# Fitting a nanobody to an SsgA family regulator

The starting design is a 115-residue nanobody that rests its three CDR loops against an SsgA family sporulation/cell division regulator from Microbispora.

Target sequence: MIRYTSTPVTMWPGDLDAPAVPITARLHYDASDPYAVLLAFPGPSGTCTDGISWMFARALLFDGMDKPSGDCDIRIEPAEDEDWITFILHPLVEGAGLALHAPRETLARFLARTFEAVPMGGEASRIDWAAELAAVLGGAA

Starting nanobody: EVQLVESGGGLVQAGESLRLSCAASGSISSASSVGWYRQPPGKQREGVAAILVGDIPVYAESVKGRFAISKANAKNTVYLQMNSLRPEDTAVYYCKVGKNRQDYWGQGTQVTVSS

Folding the sequences together gives this model.
Amino acid sequence: MIRYTSTPVTMWPGDLDAPAVPITARLHYDASDPYAVLLAFPGPSGTCTDGISWMFARALLFDGMDKPSGDCDIRIEPAEDEDWITFILHPLVEGAGLALHAPRETLARFLARTFEAVPMGGEASRIDWAAELAAVLGGAA
Amino acid sequence: EVQLVESGGGLVQAGESLRLSCAASGSISSASSVGWYRQPPGKQREGVAAILVGDIPVYAESVKGRFAISKANAKNTVYLQMNSLRPEDTAVYYCKVGKNRQDYWGQGTQVTVSS
């Protein structure tokens, strides 16, 4: 039973007309956290274990493939070139977002694998609601 | 702009099949995604099936194994084959096409499944 999927994704910061050096990030999906996707960037070791990560809704990625979608922390939208998807990441420091561009097909294949693990609408059946409630209520203590 | 027209809905008995069609006025070969959604009586609209880029189908858990989505680009048409229908499949079914950085929706077709 596959509960976890991960894929490298090459991302291009800045303007697609004059892109900077690409970054190899990783997308992660764990069926035990079925609503969420993790986008992980490499750290000083050259691996994502000591890098920066952004967690966001799988539904946000799905919607963002077709239309501008997101919130204050992360936006996902089709680029002007339809073969590319733009991520706009907002670190908490200031208002200037970081634009990163990823290939549409890589994201679509990743999403399809996540939907094989947990189909649309099947997310709630994979959450340990007792553990989630304990974490929320225990936080008050 | 894309106009979408669904057809093939109707009243059927549980266990029977229906095939929905969605005719598009524009090319769907350049669409970023195509899909089917449904709104059961008194509930929110929910995803049923979609074809992602590269012709990869994805399904809702409640319909996986019973429904099949397909498209015919030459006919600008999206299909939903619905087998082994159940009363809980009763809903208005909507076609959606993602194109030009926006979603286009059909008017919907009623599917009613009686026991």

Numbering runs sequentially along each chain, without an antibody scheme. The binder's CDR2 lies on a helical face that includes target Phe62, Ala108, Ala112 and Phe115. Binder Ser32 and Ser33 in CDR1 and Lys96 in CDR3 converge on target Asp66.

All structures are computed, and each substitution's effect is inferred from a model's assessment of the interface rather than measured. Each step alters the best binder so far, called the parent.

## CDR3 and CDR2 contacts

Binder Asp103 forms a salt bridge with target Lys67, close to the like-charged Asp66. Is D103E an upgrade? Yes, it is a predicted upgrade, and is carried forward. Glu103 keeps both neighbours, and binder Arg101 gains a backbone hydrogen bond to target Glu82. The longer side chain may reach the lysine more comfortably.

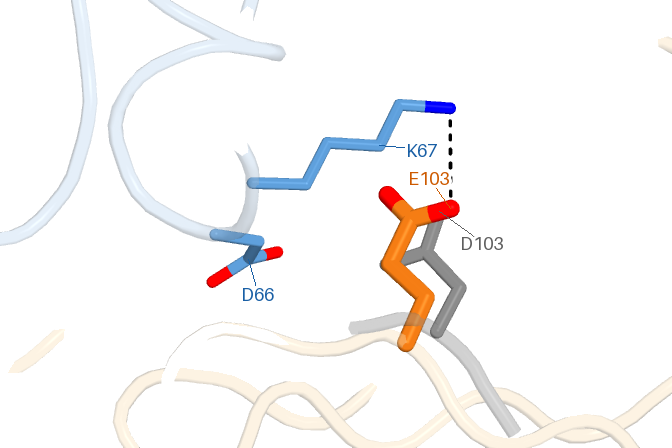
D103E beside target Asp66 and Lys67, with the old side chain gray, the new one orange and target residues blue. Here and below, any dashes link polar atoms that lie close in one sampled model; the text follows the consensus of the predictions, so the two can differ.

Binder Leu52 rests on target Ala108. What does L52M do to complex formation? It is predicted to be disfavoured. Methionine reaches further, touching target Phe62, Ala108, Leu111 and Ala112, so lost contact is no explanation. Its flexibility may be the cost.

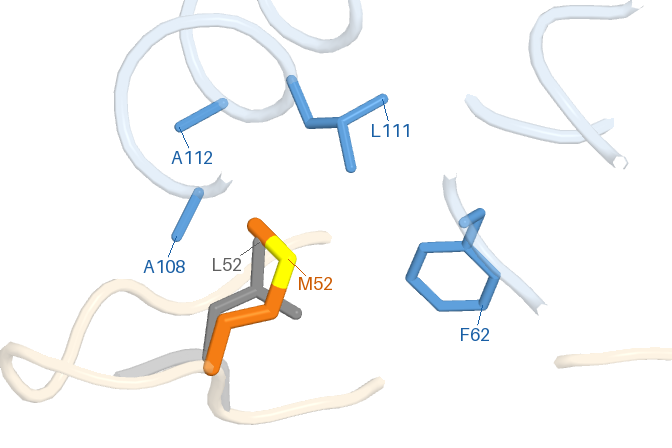
L52M with target Phe62, Ala108, Leu111 and Ala112.

L52T changes the same leucine, while Y59N replaces a tyrosine whose backbone hydrogen-bonds to target Met120. Does the pair leave affinity intact? No, predicted affinity drops sharply, and the model cannot place the binder reliably. Threonine may be too small and polar for this surface, though Y59N could share the blame.

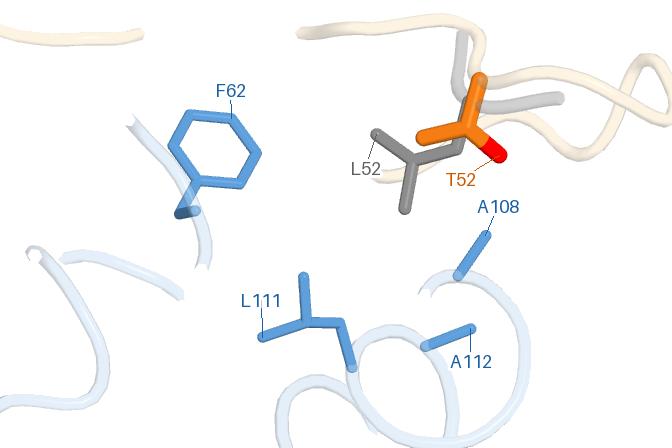
L52T laid onto the parent's pose, near target Phe62, Ala108, Leu111 and Ala112.

## The polar patch around target Asp66

Binder Ser32 and Ser33 both hydrogen-bond to target Asp66. Is S32E with S33R a gain or a loss? Seemingly a large loss, with no dependable docking predicted. Glutamate would bring negative charge toward the aspartate, and arginine, although oppositely charged, may be too bulky.

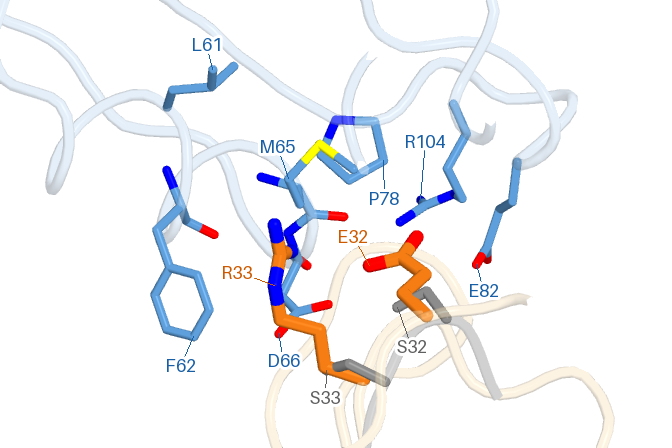
S32E and S33R laid onto the parent's pose, near target Met65, Asp66 and Arg104.

Binder Lys96 forms a salt bridge with target Asp66. Is a colleague right to expect weaker binding from K96R? Yes, the prediction agrees. Arginine keeps the bridge, but binder Arg101 loses its backbone hydrogen bond to target Glu82. The larger charged group probably nudges CDR3 out of place.

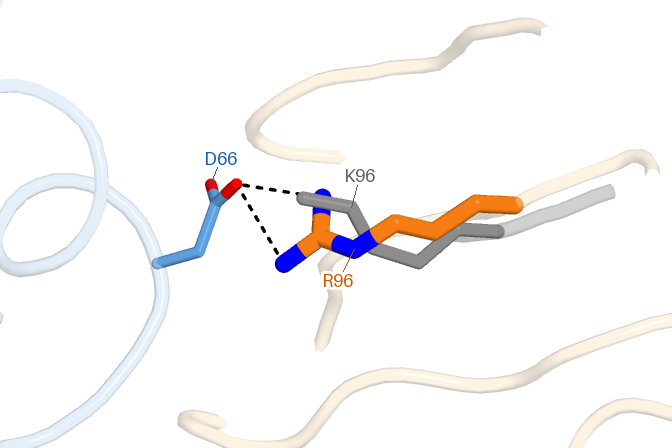
K96R with target Asp66.

Binder Gly98 only grazes target Asp66. Does G98V improve on the parent? No, it is a predicted downgrade. Valine presses against Asp66, while binder Ser32 loses its hydrogen bond there and Arg101 trades packing on target Pro78 for Ala79. A side chain here seems to disturb its neighbours.

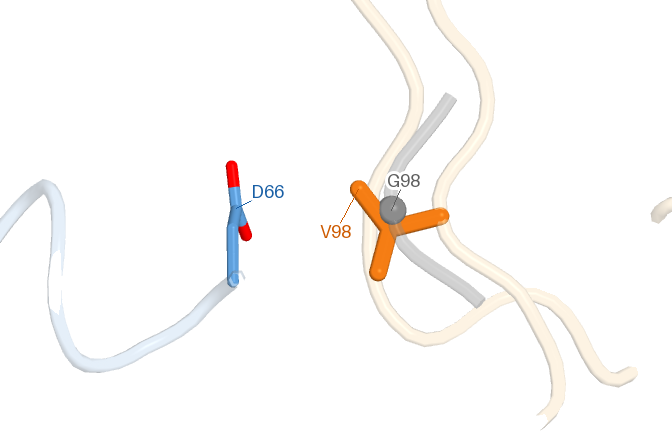
G98V with target Asp66.

Binder Pro57 in CDR2 has no lasting target contact, and Gln102 brushes target Asp66. How do P57I and Q102T together affect complex formation? It is predicted to be favoured, and both enter the parent. Thr102 makes a backbone-to-backbone hydrogen bond with Asp66, and binder Val53 gains contact with target Glu105. Ile57 stays clear of the target. The new bond is a plausible cause, but neither substitution is tested alone.

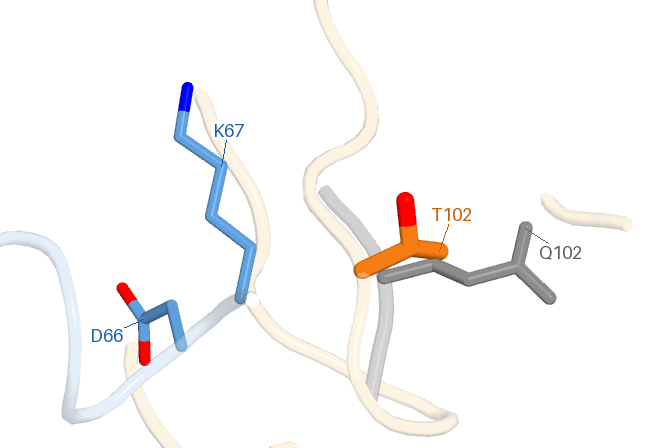
Q102T with target Asp66 and Lys67.

S33R, R101I and E103D replace the serine bonded to target Asp66, an arginine that bridges to target Glu77 and lies along Pro78, Ala79 and Glu82, and the partner of target Lys67. Does affinity survive? No, it is predicted to fall steeply, leaving the placement uncertain. Isoleucine cannot form arginine's salt bridge, and E103D undoes an earlier gain, but the individual costs are unknown.

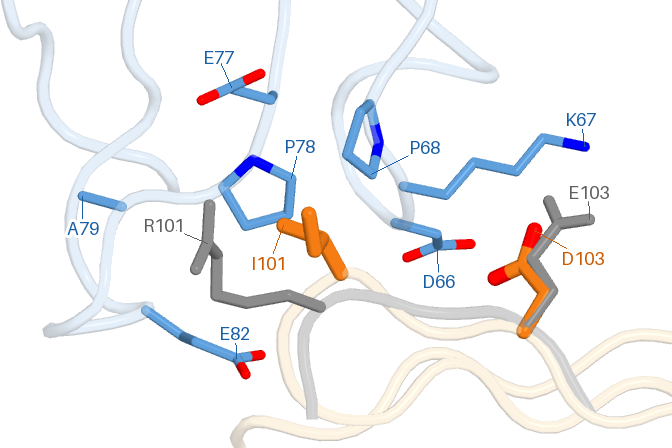
R101I and E103D laid onto the parent's pose, near target Lys67, Glu77, Pro78 and Glu82.

## CDR2 and the helical face

Binder Leu52 now touches target Phe62 and Ala108. Would you call L52I a gain or a loss? The prediction is a large loss. Isoleucine keeps only Phe62. Binder Val53 leaves target Glu105, and Ile56 takes over from Val58 on target Ala112. Branching nearer the backbone appears to unsettle this parent's CDR2.

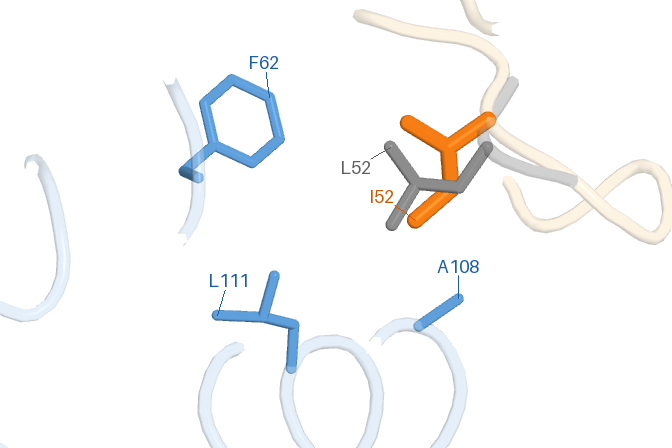
L52I with target Phe62, Ala108 and Leu111.

Next, L52I comes with I56V, which shortens a side chain lying on target Ala108 and Arg109. Is it true that this variant binds more poorly than the parent? Yes, far more poorly in the model, which settles on no trustworthy arrangement. Trimming position 56 does not appear to compensate for Ile52.

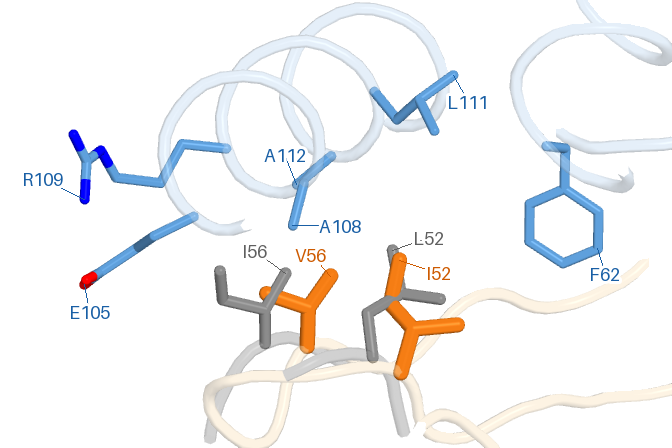
L52I and I56V with target Phe62, Ala108, Arg109 and Ala112.

Binder Val58 sits against target Ala112, Phe115 and Met120, Asn100 has a backbone hydrogen bond to target Glu82, and Glu103 pairs with target Lys67. Are V58I, N100G and E103D an upgrade? No, they are a large predicted downgrade, without a reliable binding position. Glycine may loosen CDR3 while aspartate shortens its reach, so this says little about Ile58 itself.

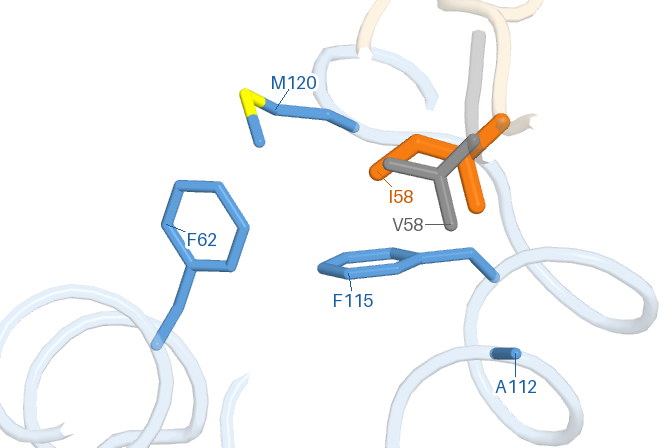
V58I with target Phe62, Ala112, Phe115 and Met120.

## Contacts across the loops

Y59R replaces a tyrosine now just skimming target Pro119 and Met120, and K96R again alters the salt bridge to target Asp66. What happens to complex formation? It is predicted to be strongly disfavoured, and the docking becomes doubtful. K96R alone cost less in an earlier parent, so Arg59 may add to the damage.

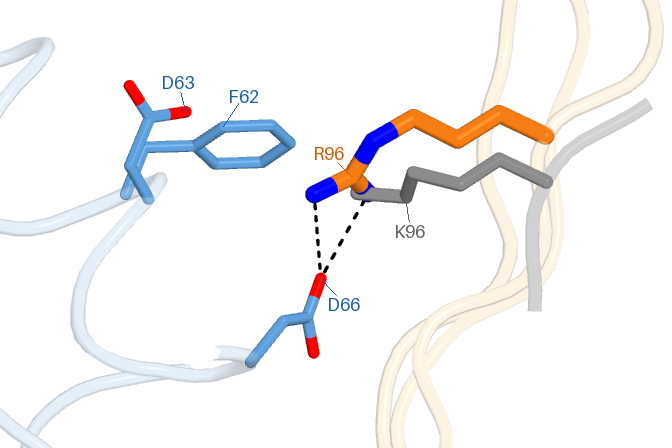
K96R with target Phe62, Asp63 and Asp66.

Binder Lys99 lightly touches target Glu82, Asn100 bonds to it, and Arg101 spans the target from Glu77 to Glu82. Do K99H, N100R and R101N preserve affinity? No, predicted affinity plunges, and no convincing complex emerges. An arginine moved one position along may be unable to serve this acidic stretch, although the three changes cannot be separated.

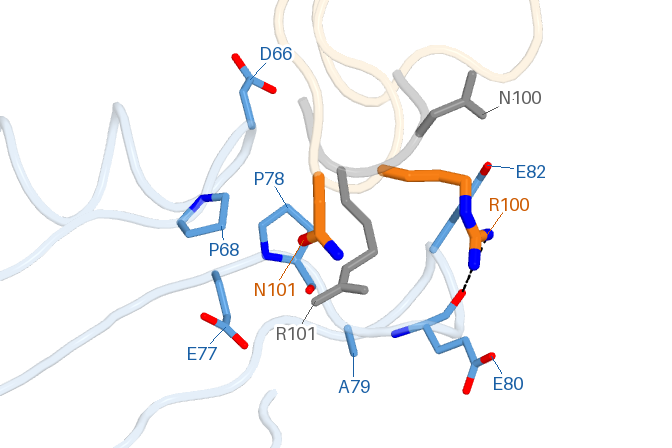
N100R and R101N with target Glu77, Pro78, Glu80 and Glu82.

S32D and G98Y change the serine bonded to target Asp66 and the glycine beside it, while N100D changes the asparagine bonded to target Glu82. Is this a gain or a loss? Seemingly a heavy loss, with the modelled position left unresolved. New negative charges near acidic residues could repel, and tyrosine could crowd the loop.

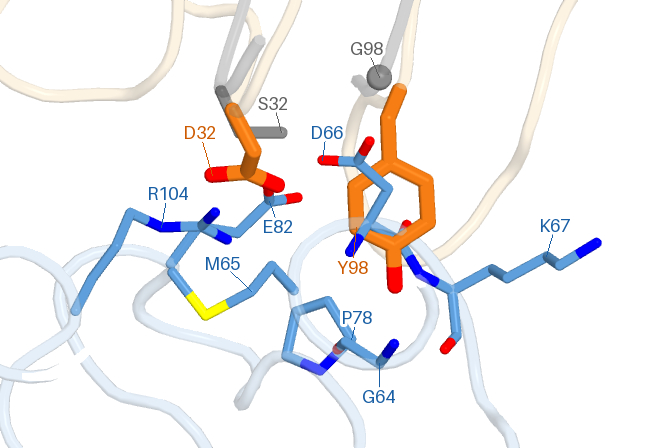
S32D and G98Y laid onto the parent's pose, near target Asp66, Lys67 and Glu82.

L52I, I57P and V58I change the leucine on target Phe62 and Ala108, restore the non-contacting proline, and enlarge the valine on target Ala112, Phe115 and Met120. A colleague expects poorer binding; do you agree? The model instead predicts stronger binding, and this becomes the parent.

Ile52 now rests on target Ala108 and Leu111, while Ile58 covers Phe62, Ala112 and Phe115. Binder Val53 moves onto target Ala108 and Arg109, and Tyr59 regains its backbone bond to target Met120. Since L52I alone fares badly, the benefit seems to depend on its neighbours, perhaps with Ile58 taking over Phe62 and proline bracing the loop.

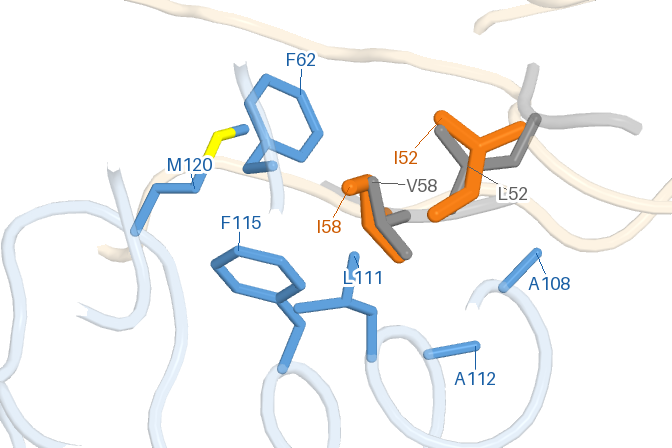
L52I and V58I with target Phe62, Ala108, Leu111, Ala112 and Phe115.

Binder Gly98 still makes only glancing contact with target Asp66. Is G98S an upgrade? No, it is a large predicted downgrade. Serine hydrogen-bonds to Asp66, but binder Thr102 loses its backbone bond there, and binder Glu61 loses a salt bridge to target Arg126. As with valine, adding a side chain seems to cost contacts elsewhere.

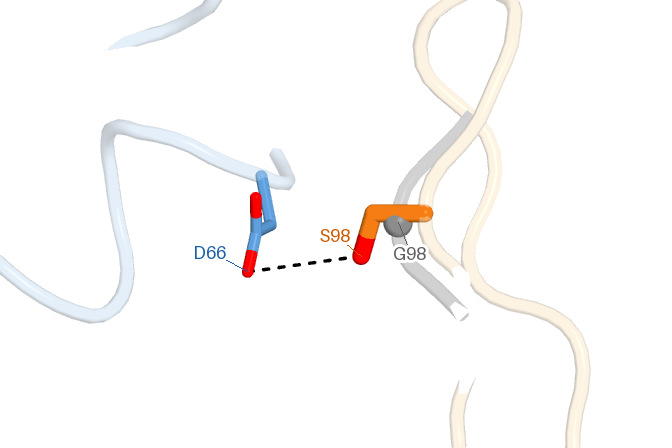
G98S with target Asp66.

## What this target wants

The best design carries L52I, V58I, Q102T and D103E, with Pro57 back in place. Its modelled interface is confident, and it is predicted to bind far better than the start.

Final nanobody: EVQLVESGGGLVQAGESLRLSCAASGSISSASSVGWYRQPPGKQREGVAAIIVGDIPIYAESVKGRFAISKANAKNTVYLQMNSLRPEDTAVYYCKVGKNRTEYWGQGTQVTVSS

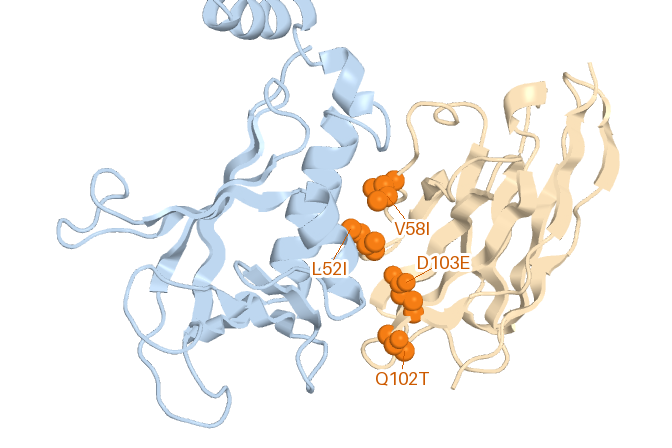
The final complex, with the target pale blue, the binder pale orange and side chains that differ from the start as orange spheres.

On the helical face, the predictions favour branched hydrophobic side chains at binder positions 52, 53 and 58, with Ile52 succeeding only alongside Pro57 and Ile58. Binder Tyr59 and Glu61 hold target Met120 through backbone bonds, and Glu61 also pairs with target Arg126.

Around target Asp66, they favour small hydrogen-bonding serines at 32 and 33, lysine at 96, glycine at 98 and the backbone bond from Thr102. Glutamate at 103 suits target Lys67, while Asn100 and Arg101 hold the stretch around target Glu82.

They argue against any tested side chain at 98, arginine at 96, and changing Leu52 on its own. Combinations that put bulk or negative charge near target Asp66, or remove binder Arg101, also fare poorly. An added contact is not enough if it unseats those already there.